A tryptophan sits in a loop of 3-dehydroquinate dehydratase from Dialister, beside a helix that mixes charged and nonpolar side chains. This surface was the target for a nanobody, edited round by round, each time from the running best. Every structure and binding outcome here was predicted by computer, and none was measured.

Target sequence: MSKTKIIVPLLGKNENEWEQELKELQDTSFDGLEWRADYSESPYSITAGKKAISFFKTQTDKPILVTLRTQKEGGQVVFEKEKYSSFFKHMLEQSVSSIDIEWALPLEITHSLLQQAKEKNCKVILSFHDMEHTPSTEKLVAIWKDMYVRGASVGKIACMARSKEDVHQMLYALLRTKKEIPHFPVVGISMGEIGKVTRLIGSLFDTPFTFVSGKNASAFGQLTVKEMEKYNSLFY

Starting nanobody: QVQLVESGGGLVQVGGSLRLSCVVSGSDFDSLTIGWYRQAPGKRREMVADIFASGIIVYAGSVKGRFTISRDNAKKTSYLQMNNVKPEDTGVYYCRLYLYDDYWGQGTQVTVSS

The predicted pose of the binder on its target:
């Protein structure tokens, strides 16, 4: 089984907070950073965004994933079509390694950003979050297939698990998706404590990466880098 | 303003067939997912079938092989062809237009009798 890459979200609102988060990571082993731009003081600001990317590049050589998570999918910003499109257009100009685009947004937005990212040789994660439920296995597989057909580099689904059956639905959807489109990288997460195992066993599905916190868990059910390092030592 | 109007419901005998239609106005129909949901008396509304803008189709296990969903983008209409109907198919059938936006029709009653 190949090793799943470790991505650490930065949730700071400004340069001072990002600097502190990065300092807390200096004794840890991780593979990349996710900038959760929705937590920033000026989440849609082009100027602030360019300054943030420039700052991160002075602090690390690690790949940077830019994410602007909308409120419907558990983030901090209300979706605004023109602002969302403009933000990512300009982030692509900053030569970021990857961007996260929400699958459920209007097709004209997602299609346009996928094309712009391709022109910039930037990888796109298409993501979907259900903050309340876990859809059926059949539905989850269909969503991953649609992410693949649209040309995503990675398909990410995270759904709230309210039972062990919800976790089983997610795991079975991962199994089925890997059988049906084996070359398409997928990430499948059952959110919450009951679903924590889905964050650990991604290597069974050749999951390309997992999201872990630095010192403190930042997402419901998220492991720390140190916890993930310990579990990885059992299998690699 | 977006409106969804279902039609084609009614009484059908066990083993029979019925075709439901959902006409949509006031939306960018081509770019959204069309779904059919149903609600039996005393039960929660459940998904019956979805068809994505890409053409990918999802069926509930209870109807797979018997029901067929389709969409006609030129007419802004979705169809649900119900074949070999069973008593448990009785309920109010709703069309739904989603993902980013989320719109529901008023529903059409389907009653399966022996």
């Amino acid at each position: 089984m190949s090793k799943t890459k470790i991505i650490v979200p930065l949730l700071g609102k400004n340069e001072n907070e990002w600097e502190q988060e990065l300092k807390e990571l200096q004794d840890t082993s991780f593979d990349g950073l996710e900038w959760r731009a929705d937590y920033s003081e000026s989440p849609y600001s082009i100027t602030a965004g360019k300054k943030a990317i420039s700052f991160f590049k002075t602090q690390t050589d690690k790949p940077i994933l830019v994410t602007l998570r909308t409120q419907k999918e558990g983030g901090q910003v209300v979706f605004e079509k023109e602002k969302y499109s403009s933000f990512f257009k300009h982030m692509l100009e900053q030569s970021v390694s990857s961007i996260d685009i929400e699958w459920a947004l209007p097709l004209e937005i997602t299609h346009s950003l996928l094309q712009q990212a391709k022109e910039k040789n930037c990888k796109v994660i298409l993501s979907f979050h259900d903050m309340e439920h876990t859809p059926s296995t059949e539905k989850l597989v269909a969503i991953w297939k649609d992410m693949y057909v649209r040309g995503a580099s990675v398909g990410k689904i995270a759904c709230m698990a309210r039972s062990k059956e919800d976790v089983h639905q997610m795991l079975y959807a991962l199994l089925r998706t890997k059988k049906e489109i084996p070359h398409f990288p997928v990430v499948g997460i059952s959110m919450g404590e009951i679903g924590k195992v889905t964050r650990l066993i991604g290597s069974l599905f050749d999951t390309p990466f997992t999201f872990v916190s630095g010192k403190n868990a930042s997402a419901f059910g998220q492991l720390t880098v140190k916890e993930m390092e310990k579990y990885n030592s059992l299998f690699y | 303003q977006v409106q969804l109007v279902e039609s084609g419901g009614g009484l059908v005998q066990v083993g029979g067939s019925l075709r439901l239609s959902c006409v949509v106005s006031g939306s960018d129909f081509d770019s959204l997912t069309i779904g059919w949901y149903r609600q039996a008396p005393g039960k929660r509304r459940e998904m019956v079938a979805d068809i994505f803008a890409s053409g990918i189709i999802v069926y509930a296990g209870s109807v797979k092989g018997r029901f067929t969903i389709s969409r006609d983008n030129a007419k802004k209409t979705s169809y649900l062809q119900m074949n070999n109907v069973k008593p448990e198919d009785t309920g109010v059938y709703y069309c739904r237009l989603y993902l980013y936006d989320d719109y529901w029709g008023q529903g059409t009653q389907v009653t399966v009798s022996s």

Numbering runs sequentially along each chain, without an antibody scheme. In the starting binder's CDR2 loop, Phe52 lay between the target's Trp103 and the helix, Asp50 formed a salt bridge with target Lys139, and Ser54 hydrogen-bonded to target Asp146. CDR3 met the target's loops, while CDR1 touched its Leu107.

Round 1 made F52M and S54L in CDR2, giving a poorer predicted binder than the start. Met52 kept the phenylalanine's contacts with target Trp103, Ala142, Ile143 and Asp146 but lost Lys139. Leu54, lacking a hydroxyl, traded the Asp146 hydrogen bond for contact with target Leu107. Either loss could have mattered.

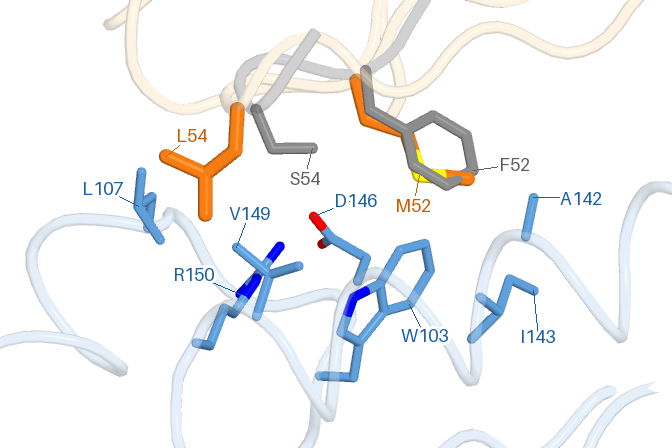
F52M and S54L near target Trp103, Leu107 and Asp146, with old side chains gray, new ones orange and target residues blue. Only one of the repeated predictions is pictured each time, with dashes for its possible hydrogen bonds; a bond that most other predictions lack is treated as absent in the text.

Round 2 combined S31A, S54A and L99T, one in each CDR, and scored far below the start. The variant could not be placed reliably. Shorter side chains may have cost both the hydrogen bond from Ser54 and the packing of Leu99 against target Trp103 and Ala104.

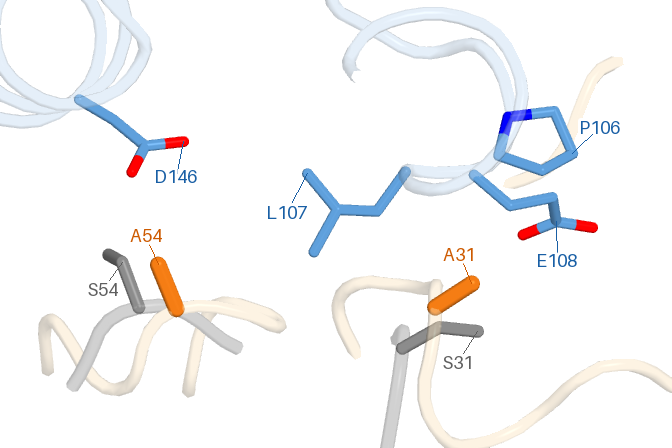
S31A and S54A with target Pro106, Leu107 and Asp146.

With S54G and Y100R, round 3 underperformed in silico. Tyr100, in CDR3, had rested against target Phe79, Leu105 and Pro106. In a shifted pose, Arg100 kept Phe79 and formed salt bridges with target Glu73 and Glu102, while Gly54 lost the bond to Asp146. The new charge pairs apparently did not repay the losses.

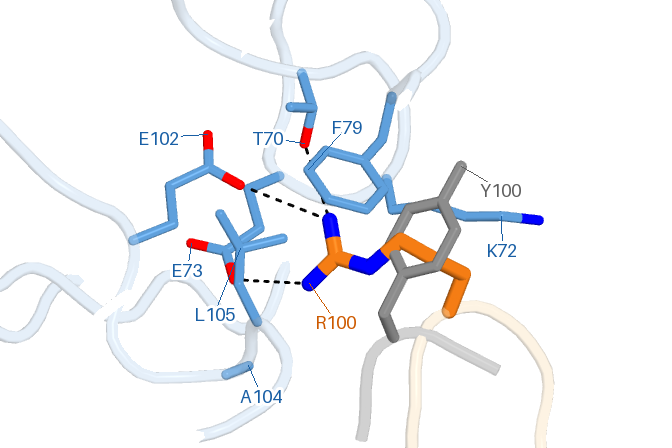
Y100R near target Glu73, Phe79 and Glu102, with the old binder laid onto the new pose.

Round 4 tried S31T, S54D and Y98F and ranked far lower, with no trustworthy pose. Chemistry suggests two problems: Asp54 would put a negative charge beside target Asp146, and Phe98 lacks the hydroxyl through which CDR3's Tyr98 had bonded to target Lys139.

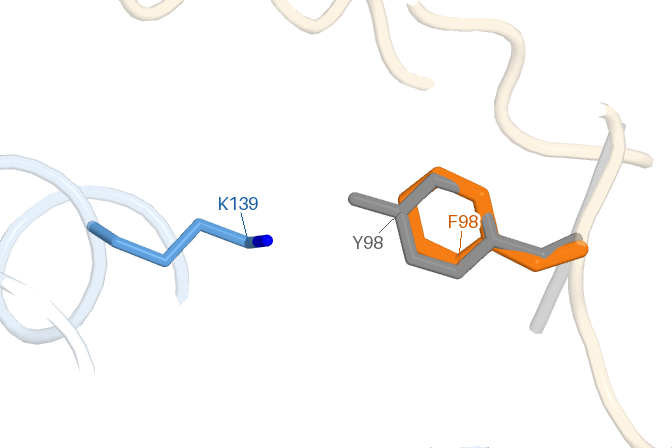
Y98F beside target Lys139, with the variant laid onto the earlier pose.

In round 5, the variant with F52M, Y98N and Y100E was predicted to bind far more weakly. The binder shifted, and Met52 and Asn98 both lost target Lys139, the asparagine bonding to target Lys72 instead. Of the target residues that Tyr100 had touched, Glu100 kept only Phe79. Removing so much aromatic surface probably loosened the fit.

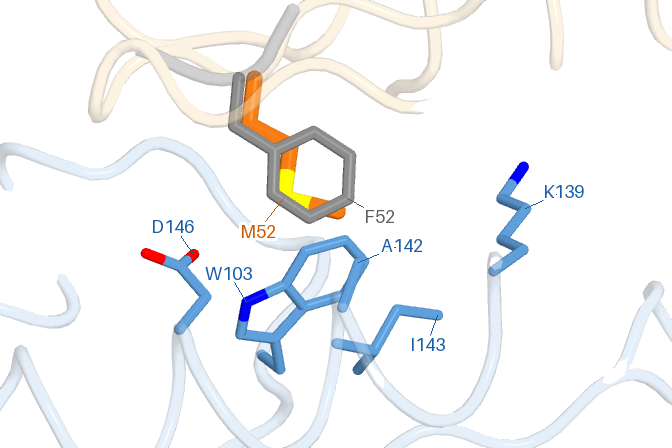
F52M among target Trp103, Lys139, Ala142, Ile143 and Asp146.

Round 6 brought S31R, I56Q and Y100H and produced a much poorer predicted binder. Ile56, in CDR2, had lain along target Ala142, Lys145 and Asp146. More polar side chains at 56 and 100 may suit these packing sites badly, but the new contacts were too uncertain to read.

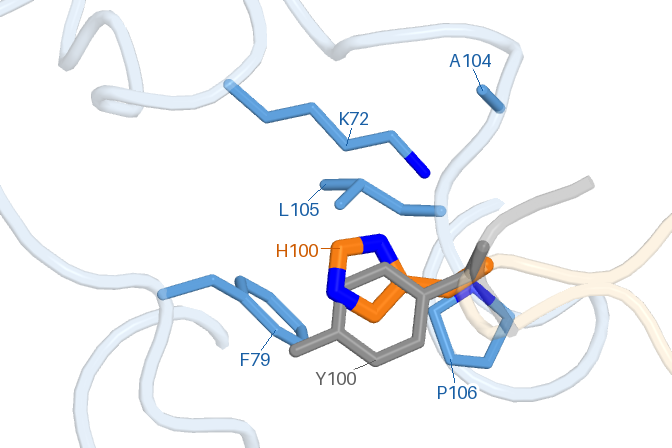
Y100H with target Lys72, Phe79, Leu105 and Pro106.

S31H, F52P and S54Q, in round 7, scored far below the start. No dependable complex emerged. Proline could hardly span the space that Phe52 had filled between target Trp103 and the helix, and it may also have distorted CDR2.

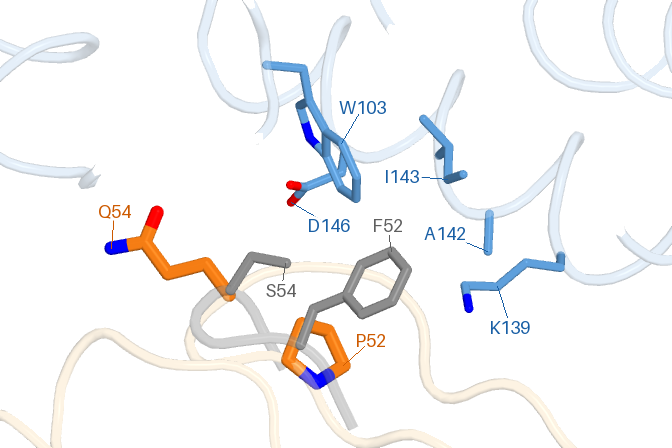
F52P and S54Q near target Trp103 and Asp146, with the variant laid onto the earlier pose.

Round 8 put two tyrosines into CDR2, F52Y and I56Y, and ranked far lower. Both original residues had packed against target Ala142 and Asp146, so there may have been little room for an added hydroxyl or a larger ring. Without a reliable pose, that remained a guess.

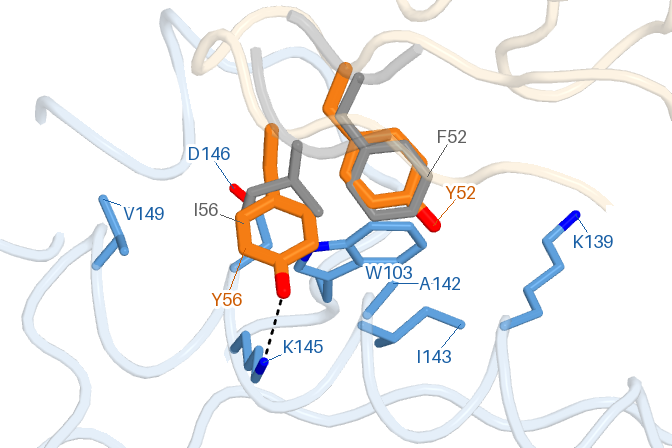
F52Y and I56Y with target Trp103, Ala142, Lys145 and Asp146.

Round 9, with F52M, L99F and Y100D, underperformed the start in silico. The pose moved, and Met52 again missed target Lys139. Phe99 left the leucine's site for target Phe79 and Pro106, former partners of Tyr100, while Asp100 only grazed the surface. The new ring may have partly stood in for the old one.

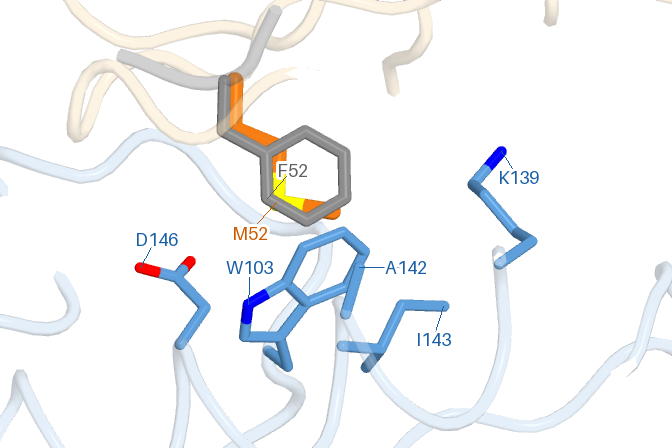
F52M beside target Trp103, Lys139 and Ile143.

Round 10 paired S31L with L99Q and was predicted to bind more tightly, becoming the running best. Leu31 met target Leu107 as the serine had, but with a more hydrophobic side chain. Where Leu99 had only packed, Gln99 hydrogen-bonded to the backbone of target Trp103 and Leu105, and it also touched Ala104 and Leu107. An amide suits exposed loop backbone, though either edit could have supplied the gain.

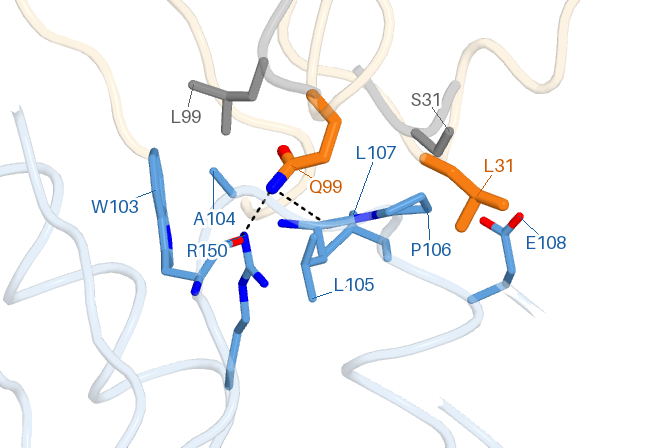
L99Q and S31L with target Trp103, Ala104, Leu105 and Leu107.

Round 11 applied L31G, S54I and I56Y to this new running best and scored far below it. Gly31 met target Leu107 through a backbone hydrogen bond in place of side-chain packing. Ile54 touched target Asp146 and Val149 but lost the hydrogen bond, and Tyr56 held only target Lys145. A poorer fit along the helix is a plausible cause.

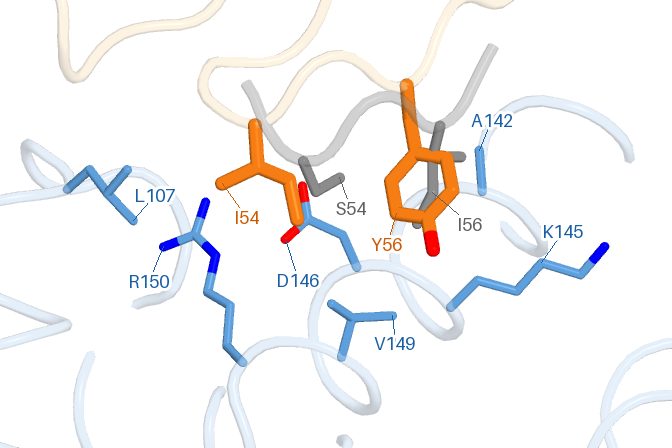
I56Y and S54I near target Lys145, Asp146 and Val149.

F52L, Y59R and Y100L made round 12 a far poorer predicted binder, and its placement was unresolved. Tyr59, in CDR2, had merely brushed target Glu138, so suspicion falls more on the loss of the well-packed rings at binder positions 52 and 100.

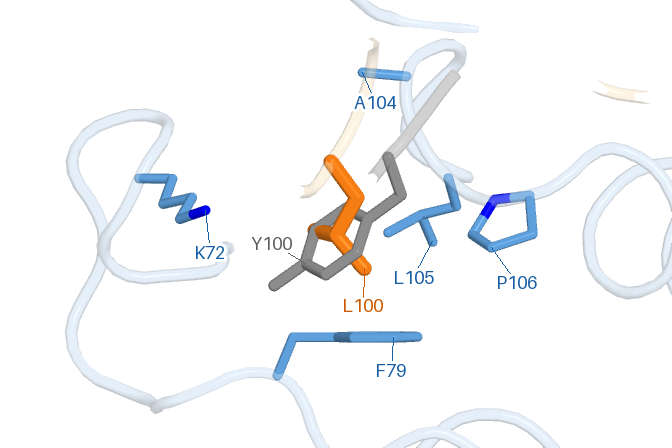
Y100L among target Lys72, Phe79, Leu105 and Pro106.

Round 13 edited CDR3 with Y98W and Y100I and ranked far lower. Trp98 leaned on target Trp103 and Lys139 without the tyrosine's hydrogen bond, and Ile100 no longer reached target Phe79. The binder's Tyr37 picked up a bond to Lys139, seemingly too little to compensate.

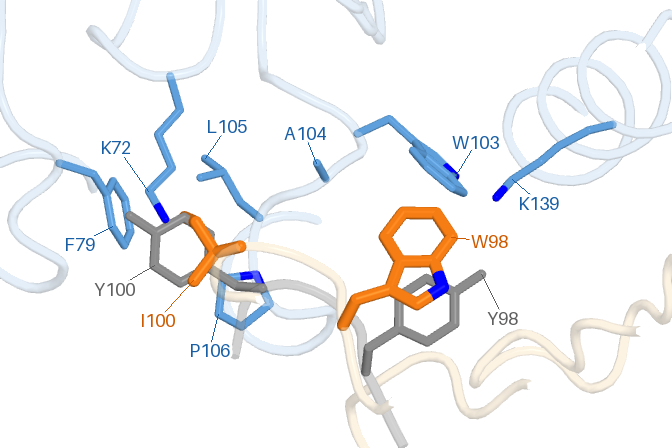
Y100I and Y98W with target Phe79, Trp103 and Lys139.

In round 14, D28N, I34V and S54T outperformed the running best in silico, and all were carried forward. Thr54 kept the serine's hydrogen bond to target Asp146 and added packing against Asp146, Val149 and Arg150. Threonine offers a methyl group alongside the hydroxyl, which makes an attractive explanation. The two CDR1 positions had no consistent target contact before or after, but indirect effects cannot be excluded.

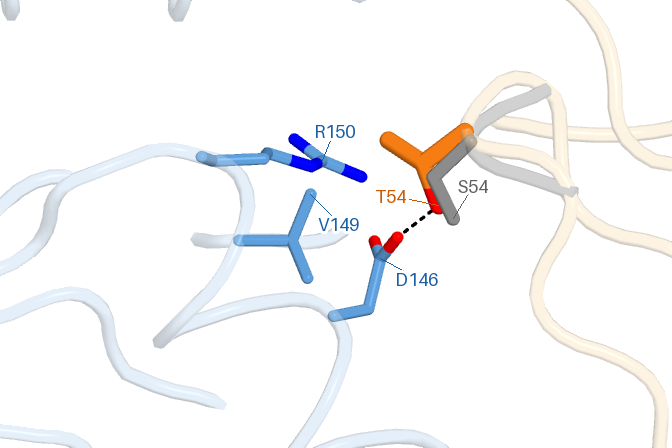
S54T beside target Asp146, Val149 and Arg150.

Round 15 introduced T33I and V58A, ranked higher and became the running best. In CDR1, Ile33 reached target Trp103, where the threonine had made no stable contact. In CDR2, Ala58 gave up most of the valine's packing on target Glu138, Lys139 and Ala142. Gln99 lost its bond to target Leu105, and the binder's Lys64 and Arg96 came near like charges, target Arg176 and Lys139 respectively. Covering the tryptophan may have outweighed these apparent costs, but the edits were not tested apart.

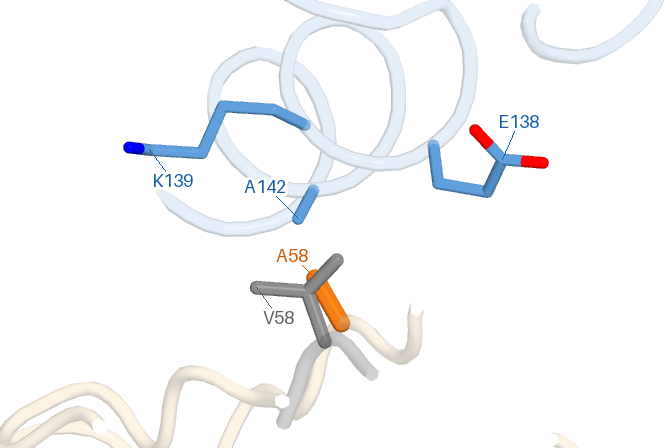
V58A with target Glu138, Lys139 and Ala142.

Round 16 made L31Y and I56L and was predicted to bind more weakly. Tyr31 still rested on target Leu107. Leu56 kept target Lys145 and Asp146 but lost Ala142 and Val149, suggesting that isoleucine's branching fitted the helix better, although the tyrosine may share the blame.

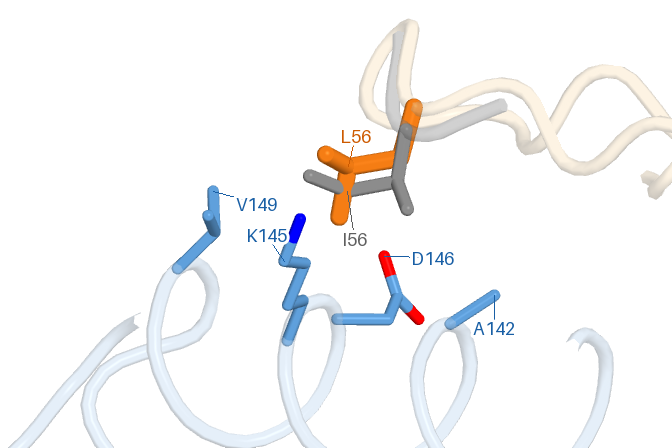
I56L against target Ala142, Lys145, Asp146 and Val149.

The best design overall came from round 15 and carried D28N, S31L, T33I, I34V, S54T, V58A and L99Q. It ranked far above the start, and its interface was predicted with confidence.

Final nanobody: QVQLVESGGGLVQVGGSLRLSCVVSGSNFDLLIVGWYRQAPGKRREMVADIFATGIIAYAGSVKGRFTISRDNAKKTSYLQMNNVKPEDTGVYYCRLYQYDDYWGQGTQVTVSS

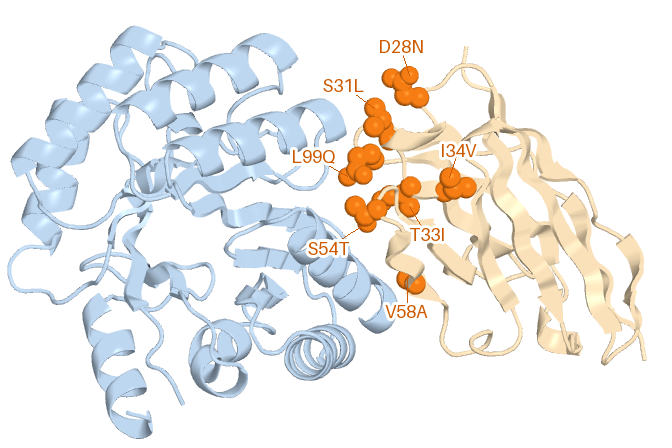
The final complex, with the target pale blue, the binder pale orange and side chains that differ from the start as orange spheres.

Against this target, the predictions favor a binder built around three aromatic residues: Phe52 between target Trp103 and the helix, Tyr98 joining Asp50 at target Lys139, and Tyr100 against target Phe79, Leu105 and Pro106. Around them, they favor aliphatic side chains, with Leu31 on target Leu107, Ile33 on Trp103 and Ile56 along the helix. The preferred polar groups have specific partners: a small hydroxyl-bearing residue at 54, ideally threonine, for target Asp146, and glutamine at 99 for the backbone of Trp103.

The predictions argue against replacing those aromatics, removing the hydroxyl at 54 or reshaping Ile56, even when new contacts appear in exchange. Since every round combined edits, these preferences are inferences from the overall pattern, and no single edit's contribution was isolated.